# Mutating a nanobody against L-threonylcarbamoyladenylate synthase

The target is L-threonylcarbamoyladenylate synthase from an unclassified Hydrogenobaculum, possibly just one domain of it.

Target sequence: MAFDVKKINEEGVIDSAIYILNKNMPICSPTDTIYGVLAIDNEEAQELLYKIRRPSKKPFLRLLPDIDFLEMYGFKPNDKVFELSKLEGVSIIIKAQDKSLGFRIPQKGFIKELLDKLKKPLLAPSCNKEGEPPAKSIEEAISYFKDEIPLYIDGGFIESPPSTIVEIEQNTIKIVREGMSIDKVKELINKL

Starting nanobody, numbered sequentially like the target: EVQLVESGGGLVQAGESLRLSCAASGSILQEYDVGWYRQPPGKQREGVAAINRDYLTDYAESVKGRFAISKANAKNTVYLQMNSLRPEDTAVYYCKVFKGGKDYWGQGTQVTVSS

Here is the predicted structure of the unmutated complex.
Amino acid sequence: MAFDVKKINEEGVIDSAIYILNKNMPICSPTDTIYGVLAIDNEEAQELLYKIRRPSKKPFLRLLPDIDFLEMYGFKPNDKVFELSKLEGVSIIIKAQDKSLGFRIPQKGFIKELLDKLKKPLLAPSCNKEGEPPAKSIEEAISYFKDEIPLYIDGGFIESPPSTIVEIEQNTIKIVREGMSIDKVKELINKL
Amino acid sequence: EVQLVESGGGLVQAGESLRLSCAASGSILQEYDVGWYRQPPGKQREGVAAINRDYLTDYAESVKGRFAISKANAKNTVYLQMNSLRPEDTAVYYCKVFKGGKDYWGQGTQVTVSS
Repeated sequence: MAFDVKKINEEGVIDSAIYILNKNMPICSPTDTIYGVLAIDNEEAQELLYKIRRPSKKPFLRLLPDIDFLEMYGFKPNDKVFELSKLEGVSIIIKAQDKSLGFRIPQKGFIKELLDKLKKPLLAPSCNKEGEPPAKSIEEAISYFKDEIPLYIDGGFIESPPSTIVEIEQNTIKIVREGMSIDKVKELINKL
Repeated sequence: EVQLVESGGGLVQAGESLRLSCAASGSILQEYDVGWYRQPPGKQREGVAAINRDYLTDYAESVKGRFAISKANAKNTVYLQMNSLRPEDTAVYYCKVFKGGKDYWGQGTQVTVSS
């Protein structure tokens, strides 16, 4: 199977991405942090993504178009989750009893435009084979996946600080990794 | 050269708790997914808990709600907190890292739970 490479600013690139994603196939794309392998969060697309990206079937981070999509996963956002989710580069692990969900809501860039038009959550692991370092360029992404991914969106060389990760269980907030927006995260937590 | 060293095993009574540690060389645990596995007497090795680079965790059904996996930021260490231990939790416990297409295992630590 062949694959296409399109530049991030190419006309129609978002429509091309949505077409592939709605066929339950993955794409490689810039996110708000690094390159990701993106797929719609349904059973068919998830099984393919496990096969090519994470054979161990360990859980994926999700990118959500907005906070209302948490209800798909059986979680209702409280004010803390809502306010933290608006911060750039902040990932939230929301936990209840024996289930959890890791997600981020991109605030800007190509990925936000894609999500706004797609209106579906995306599975979004980093763009690499399991056990390997994340791709920083489309050339590295292609070397990992070749024609296993039908579309690669070229955003150039991408290197980013890690996201800040906040774990929320009921009303307890815990910073488990410091990264982007950490000062704003700490400020917000102190107000609550 | 991945080196993994488990510790914290021992003999305990049912209902008690233990905390296992897995120390790794370098910064390996920050960059790669880490899992705890166990091998009960006379049985095959089975997955127990895992934590990935995004701090997302996964647990075997038999330990959900009782065991918790975590990372220590500055210590290059992954922990397995085991609460409400049962005799069927008796096993040799191993940590594992998958790197570069290869599994790296520690030597294991024995956990024995008496009734």

Every structure and outcome below is a computational prediction for the binding interface, and none is measured.

## Trial 1: Y55A

Y55A is predicted to bind worse than the starting design. The binder's Y55, in CDR2, lies against target strand residues I165, V176 and R177. Alanine reaches only I165. Two aliphatic side chains and the stem of an arginine make a good surface for an aromatic ring, so the likely cost is leaving much of that surface uncovered. The starting design remains the current lead.

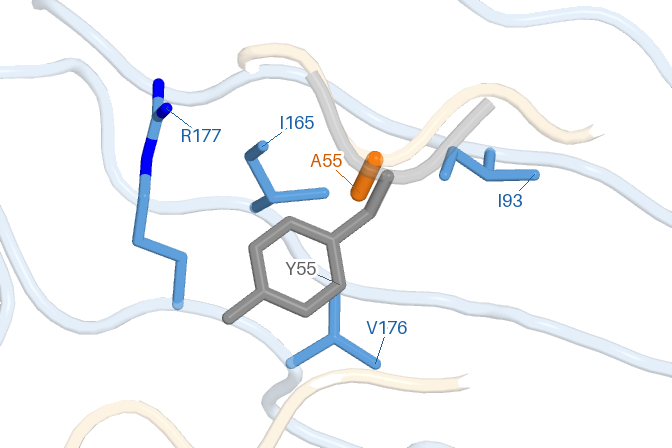
Y55A beside target I93, I165, V176 and R177, with the old side chain in gray, the new one in orange and target residues in blue. Dashes in these pictures mark polar contacts in a single prediction; only those that persist from model to model count as bonds in the text.

## Trial 2: D33Y

With D33Y, the nanobody is expected to be a much weaker binder. D33 in CDR1 sits near the target's E130, and removing one of two neighboring negative charges looks attractive on paper. However, the tyrosine variant cannot be placed reliably on the target, so there are no new contacts to interpret. The ring may be too bulky, or the carboxylate may be more useful than it looks. D33 stays.

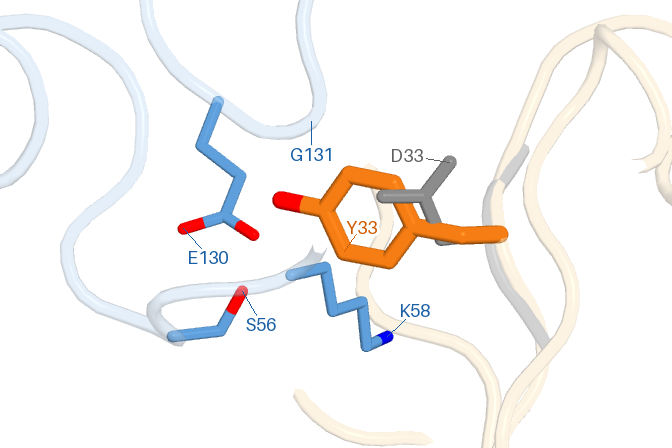
D33Y laid onto the earlier design's pose, near target S56, K58, E130 and G131.

## Trial 3: Y32G/G100D

The modelled interface deteriorates with Y32G/G100D. Both binder positions originally meet the target loop at G131: Y32 in CDR1 rests against it, and G100 in CDR3 forms a backbone-to-backbone hydrogen bond with it. Afterward, G32 has no consistent contact, and D100 only grazes G131 and E132, without the hydrogen bond.

A target glycine leaves its backbone accessible, and this pair gives up both ways of using that. It also puts an acid beside an acidic loop. The mutations' separate costs are unknown, and neither is kept.

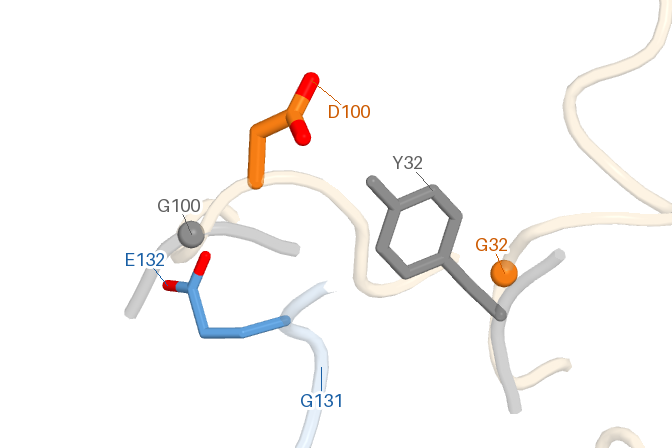
Y32G/G100D next to target G131 and E132.

## Trial 4: R53W

R53W is predicted to impair binding. The binder's R53, in CDR2, touches target P134 and hydrogen bonds through its backbone to target R177. Tryptophan keeps that bond, which needs no particular side chain, but loses the P134 contact. A rigid double ring may fit here less easily than a flexible arginine, and it finds no new partner. The current lead is unchanged.

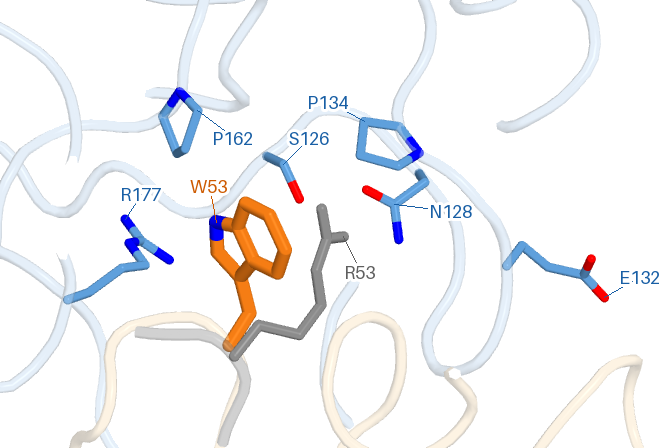
R53W among target S126, N128, E132, P134, P162 and R177.

## Trial 5: F98G

F98G is expected to be a weaker binder. In CDR3, the F98 ring lies across target E130 and G131, whereas glycine makes only marginal contact with G131. Even an acidic loop offers backbone and methylene groups for a nonpolar side chain to cover, and losing that cover is a plausible explanation. Glycine could also loosen CDR3. It is not carried forward.

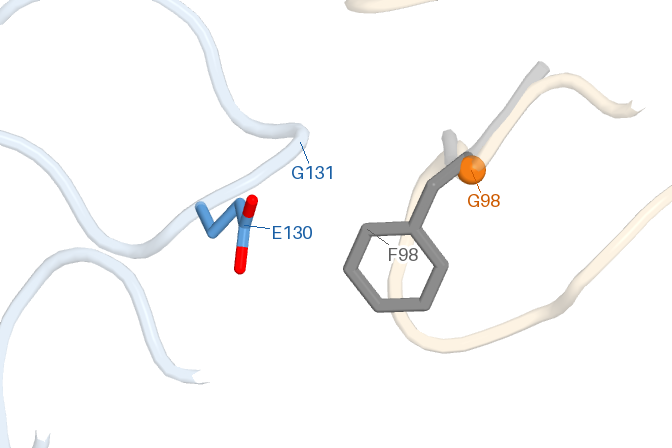
F98G beside target E130 and G131.

## Trial 6: F98Q

The prediction for F98Q is worse binding. Glutamine has some length, but like glycine it loses the ring's contact with target E130 and only brushes G131. Elsewhere, the binder's D33 gains a salt bridge with target K58, which is not enough to compensate. This suggests that position 98 benefits from nonpolar character as well as reach. The current lead keeps F98.

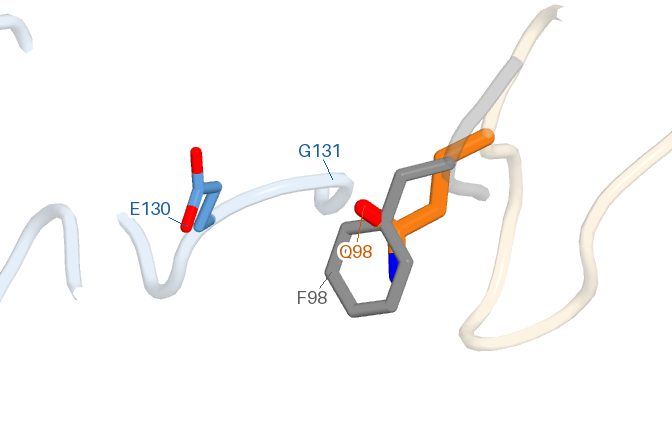
F98Q beside target E130 and G131.

## Trial 7: D33E/K99T

D33E/K99T is predicted to impair binding severely. Before the change, binder D33 is near target E130, and K99 in CDR3 lightly touches G131. The variant has no dependable bound model. Glutamate keeps the negative charge but extends it, possibly toward E130, while threonine removes a positive charge beside the same acidic loop. Either could be responsible, and both are dropped.

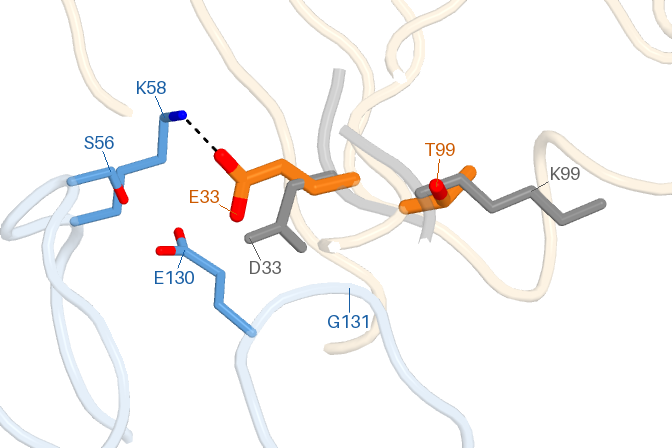
D33E/K99T with target S56, K58, E130 and G131.

## Trial 8: A50R/K99A

A50R/K99A is predicted to bind far worse. The binder's A50, in CDR2, sits against target K58, so arginine would bring bulk and positive charge right up to a lysine. K99A meanwhile removes the basic side chain near target G131. The placement of this variant is too uncertain to check either idea or to separate the two mutations. The starting design is still the current lead.

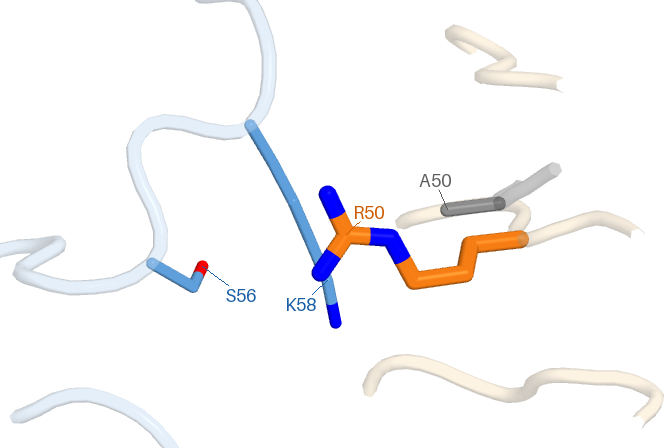
A50R near target S56 and K58.

## Trial 9: R53V/Y55F

The modelled interface improves with R53V/Y55F. Binder V53 loses arginine's contact with target P134 but keeps the backbone hydrogen bond to R177. F55 covers the same I165, V176 and R177 surface as tyrosine, so the hydroxyl appears dispensable. The binder's D54, between the mutations, gains a salt bridge with target R177.

Removing a positive charge next to D54 may favor that pairing, and phenylalanine suits a largely nonpolar patch, but neither mutation is tested alone. Since this variant also gives up P134, that loss may not be the whole explanation for R53W. R53V/Y55F becomes the current lead.

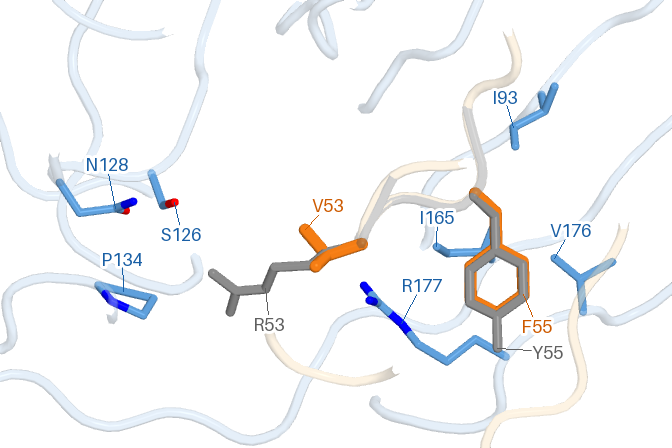
R53V/Y55F among target I93, S126, N128, P134, I165, V176 and R177.

## Trial 10: N52S

N52S is predicted to improve binding over the current lead. N52 in CDR2 hydrogen bonds to the backbone of target P59, while serine has no persistent target contact, so the contacts do not explain the gain. Perhaps the smaller residue lets CDR2 settle more comfortably. A buried hydrogen bond also has to repay the cost of displacing water, and is not always a net benefit. N52S is carried forward.

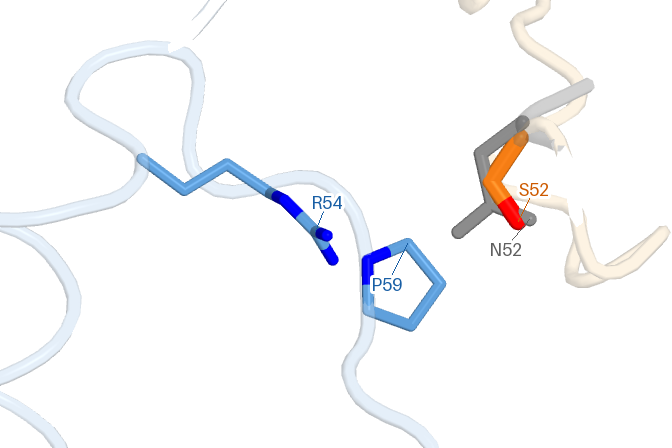
N52S near target R54 and P59.

## Trial 11: A50L

With A50L, the modelled interface deteriorates sharply. Binder position 50 lies against target K58 both before and after, so no lost contact accounts for this. Crowding is a reasonable inference: leucine may take up room that the lysine needs. That would fit the arginine variant too, although it carried a second mutation. The current lead retains A50.

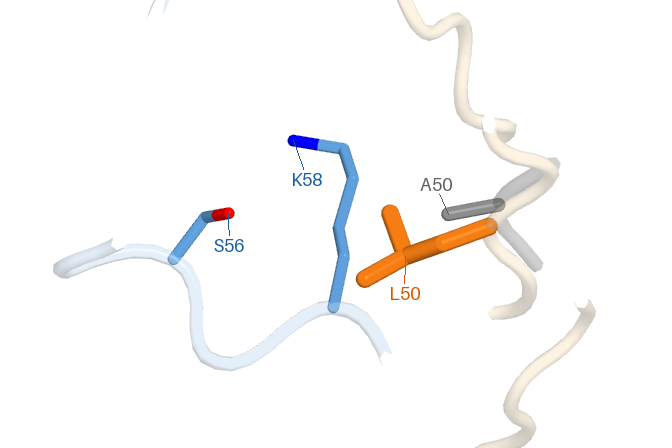
A50L next to target S56 and K58.

## Trial 12: F98N/G100R

F98N/G100R is expected to be a far weaker binder. Locally, R100 looks appealing: it preserves the backbone hydrogen bond to target G131, adds contact with E132 and P133, and forms a salt bridge with E132. N98, however, only skims the E130 and G131 surface that phenylalanine covers.

The loss at 98 echoes the glycine and glutamine results, but replacing G100 might also strain CDR3. Whichever matters more, the added contacts do not rescue the pair, and it is discarded.

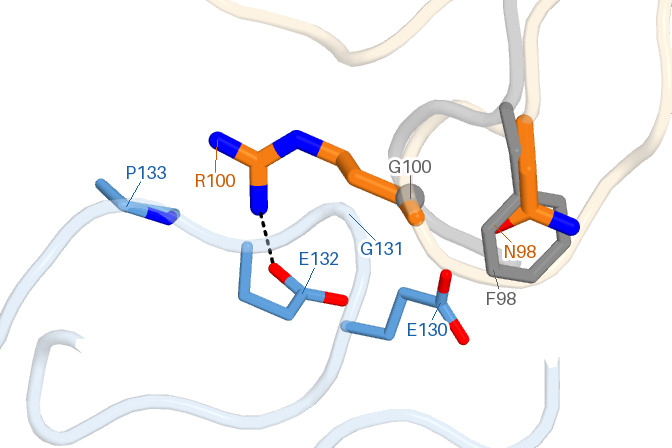
F98N/G100R along target E130, G131, E132 and P133.

## Trial 13: V53I

V53I is predicted to bind worse than the current lead. Both binder residues make the same backbone hydrogen bond to target R177, so the contacts leave the difference unexplained. Isoleucine adds one carbon without gaining a partner. Taken with tryptophan, this hints that extra hydrophobic bulk is unhelpful at 53. Valine stays.

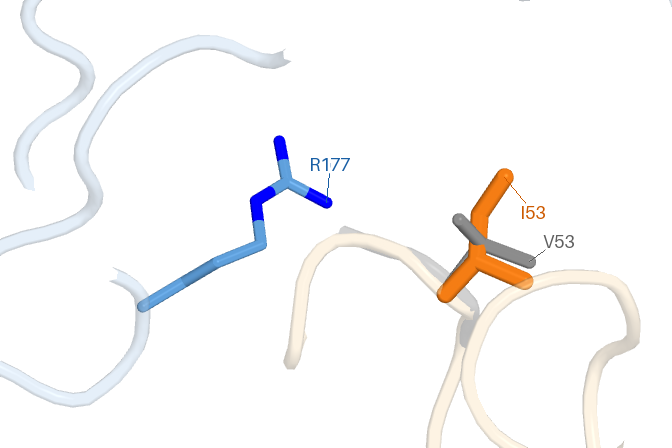
V53I beside target R177.

## Trial 14: A50G

A50G is expected to be a stronger binder. Removing the methyl group leaves binder position 50 only faintly in contact with target K58, and the binder's D33 gains a salt bridge with target R54. The extra room may let this basic target loop sit closer to the nanobody. The single mutations now give a consistent size trend, with glycine ahead of alanine and leucine well behind. A50G joins the current lead.

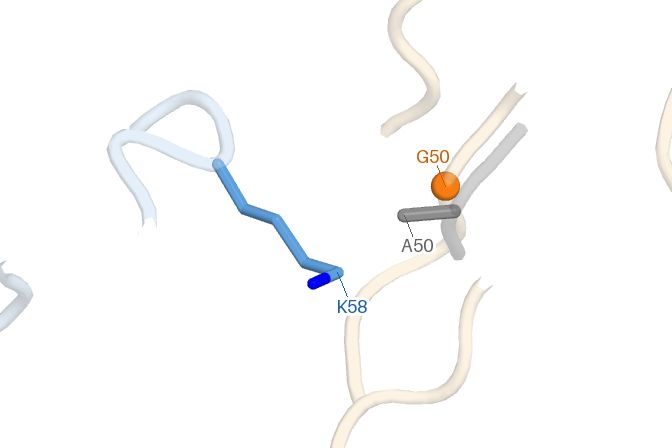
A50G beside target K58.

## Trial 15: D33R/F98V

Predicted binding is much worse with D33R/F98V. In the current lead, binder D33 forms a salt bridge with target R54 and lies against K58, while still close to E130. F98 covers E130 and G131, and valine would offer less surface there.

No trustworthy complex emerges for the variant. Arginine at 33 could complement E130, but it would also face two positive side chains, making the charge reversal a reasonable suspect. The pair says little about F98V itself, and is not kept.

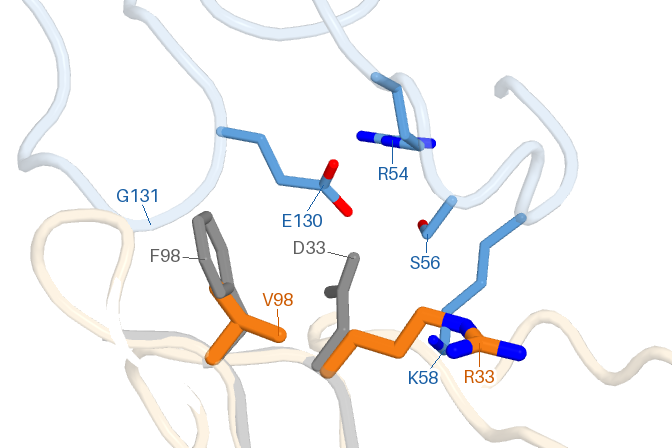
D33R/F98V laid onto the earlier design's pose, with target R54, S56, K58, E130 and G131.

## Trial 16: D33L

D33L is predicted to impair binding greatly. Leucine is fairly close to aspartate in size and would remove any repulsion from target E130, but it cannot form the salt bridge with R54. Again, the binding mode is unresolved.

Every variant that replaces binder D33 has this problem, including the glutamate one with its accompanying K99T. The simplest reading is that a short acid suits the space by target R54 and K58, despite E130 nearby. D33 is retained.

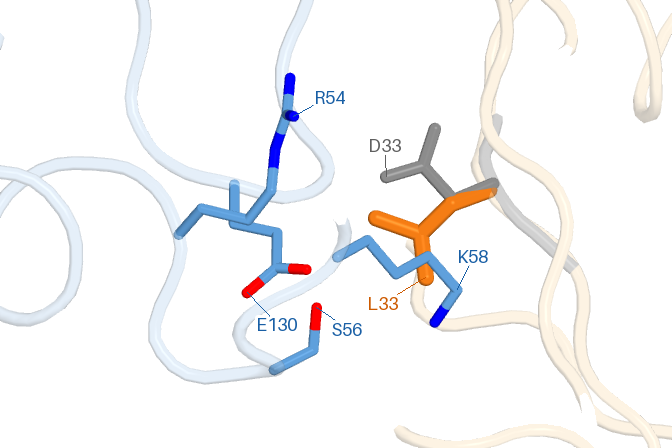
D33L laid onto the earlier design's pose, near target R54, S56, K58 and E130.

## Trial 17: E31L/F98V

E31L/F98V is predicted to bind better than the current lead. In CDR1, E31 has no regular target contact, and leucine just brushes target G131. V98 keeps phenylalanine's contact with E130 but loses the one with G131. Elsewhere, binder D33 now nestles against target R54, L56 reaches G102, and K99 forms a salt bridge with E132, while G100 loses its backbone hydrogen bond to G131.

These shifts suggest a slight reseating of the nanobody. Removing an acid near the acidic loop may help, and valine preserves nonpolar contact with E130, though neither mutation can be credited alone. The result also points toward D33R as the main problem in trial 15. Both mutations are kept.

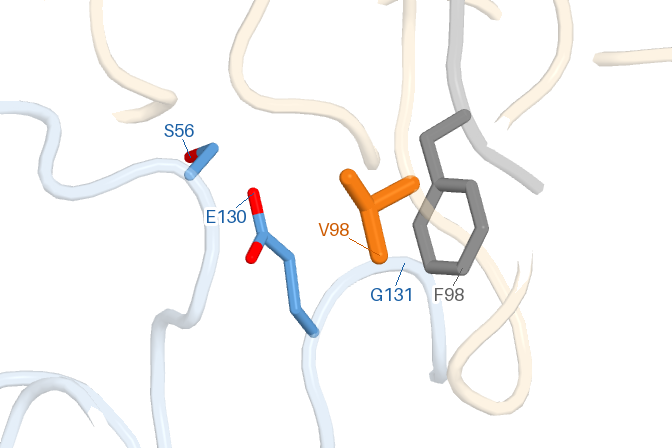
F98V near target S56, E130 and G131.

## The resulting design

The best design overall carries E31L/A50G/N52S/R53V/Y55F/F98V. It is predicted to bind far better than the starting nanobody, and its interface is modelled with confidence.

Final sequence: EVQLVESGGGLVQAGESLRLSCAASGSILQLYDVGWYRQPPGKQREGVAGISVDFLTDYAESVKGRFAISKANAKNTVYLQMNSLRPEDTAVYYCKVVKGGKDYWGQGTQVTVSS

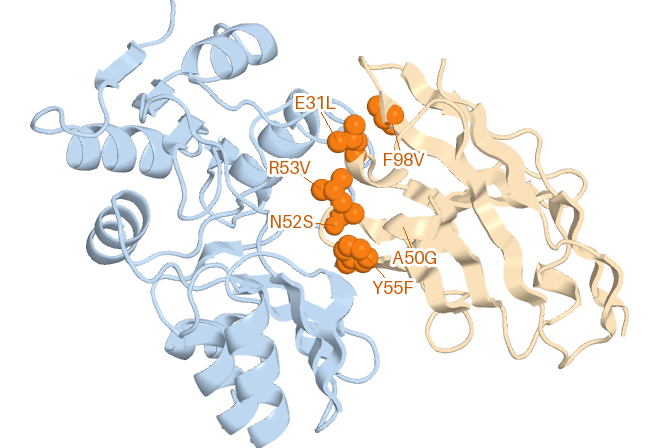
The final complex, with the target in pale blue, the binder in pale orange and side chains that differ from the start as orange spheres.

## What this target wants from a binder

Across the target's strands, the predictions favor nonpolar cover from CDR2. An aromatic at binder position 55 lies on V176 and R177, with D54 pairing with R177 and a compact valine at 53. Binder L56 contacts P59, F60, L61, I93 and G102, although no trial tests it.

At the target's R54 and K58, they favor a short acid and free space: aspartate at binder position 33 and glycine at 50, with serine preferred to asparagine at nearby 52. The binder's framework Y37 hydrogen bonds to K58 and its D58 touches P59, both also untested.

Along target E130 to E132, the favored arrangement has binder Y32 against G131, a nonpolar residue at 98 against E130, and K99 paired with E132. The best design also has leucine in place of the acid at 31. Apart from position 98, the evidence here comes from paired mutations and is less certain.

The predictions argue against replacing D33, enlarging position 50, putting tryptophan or isoleucine at 53, trimming 55 to alanine, or using glycine or a polar amide at 98.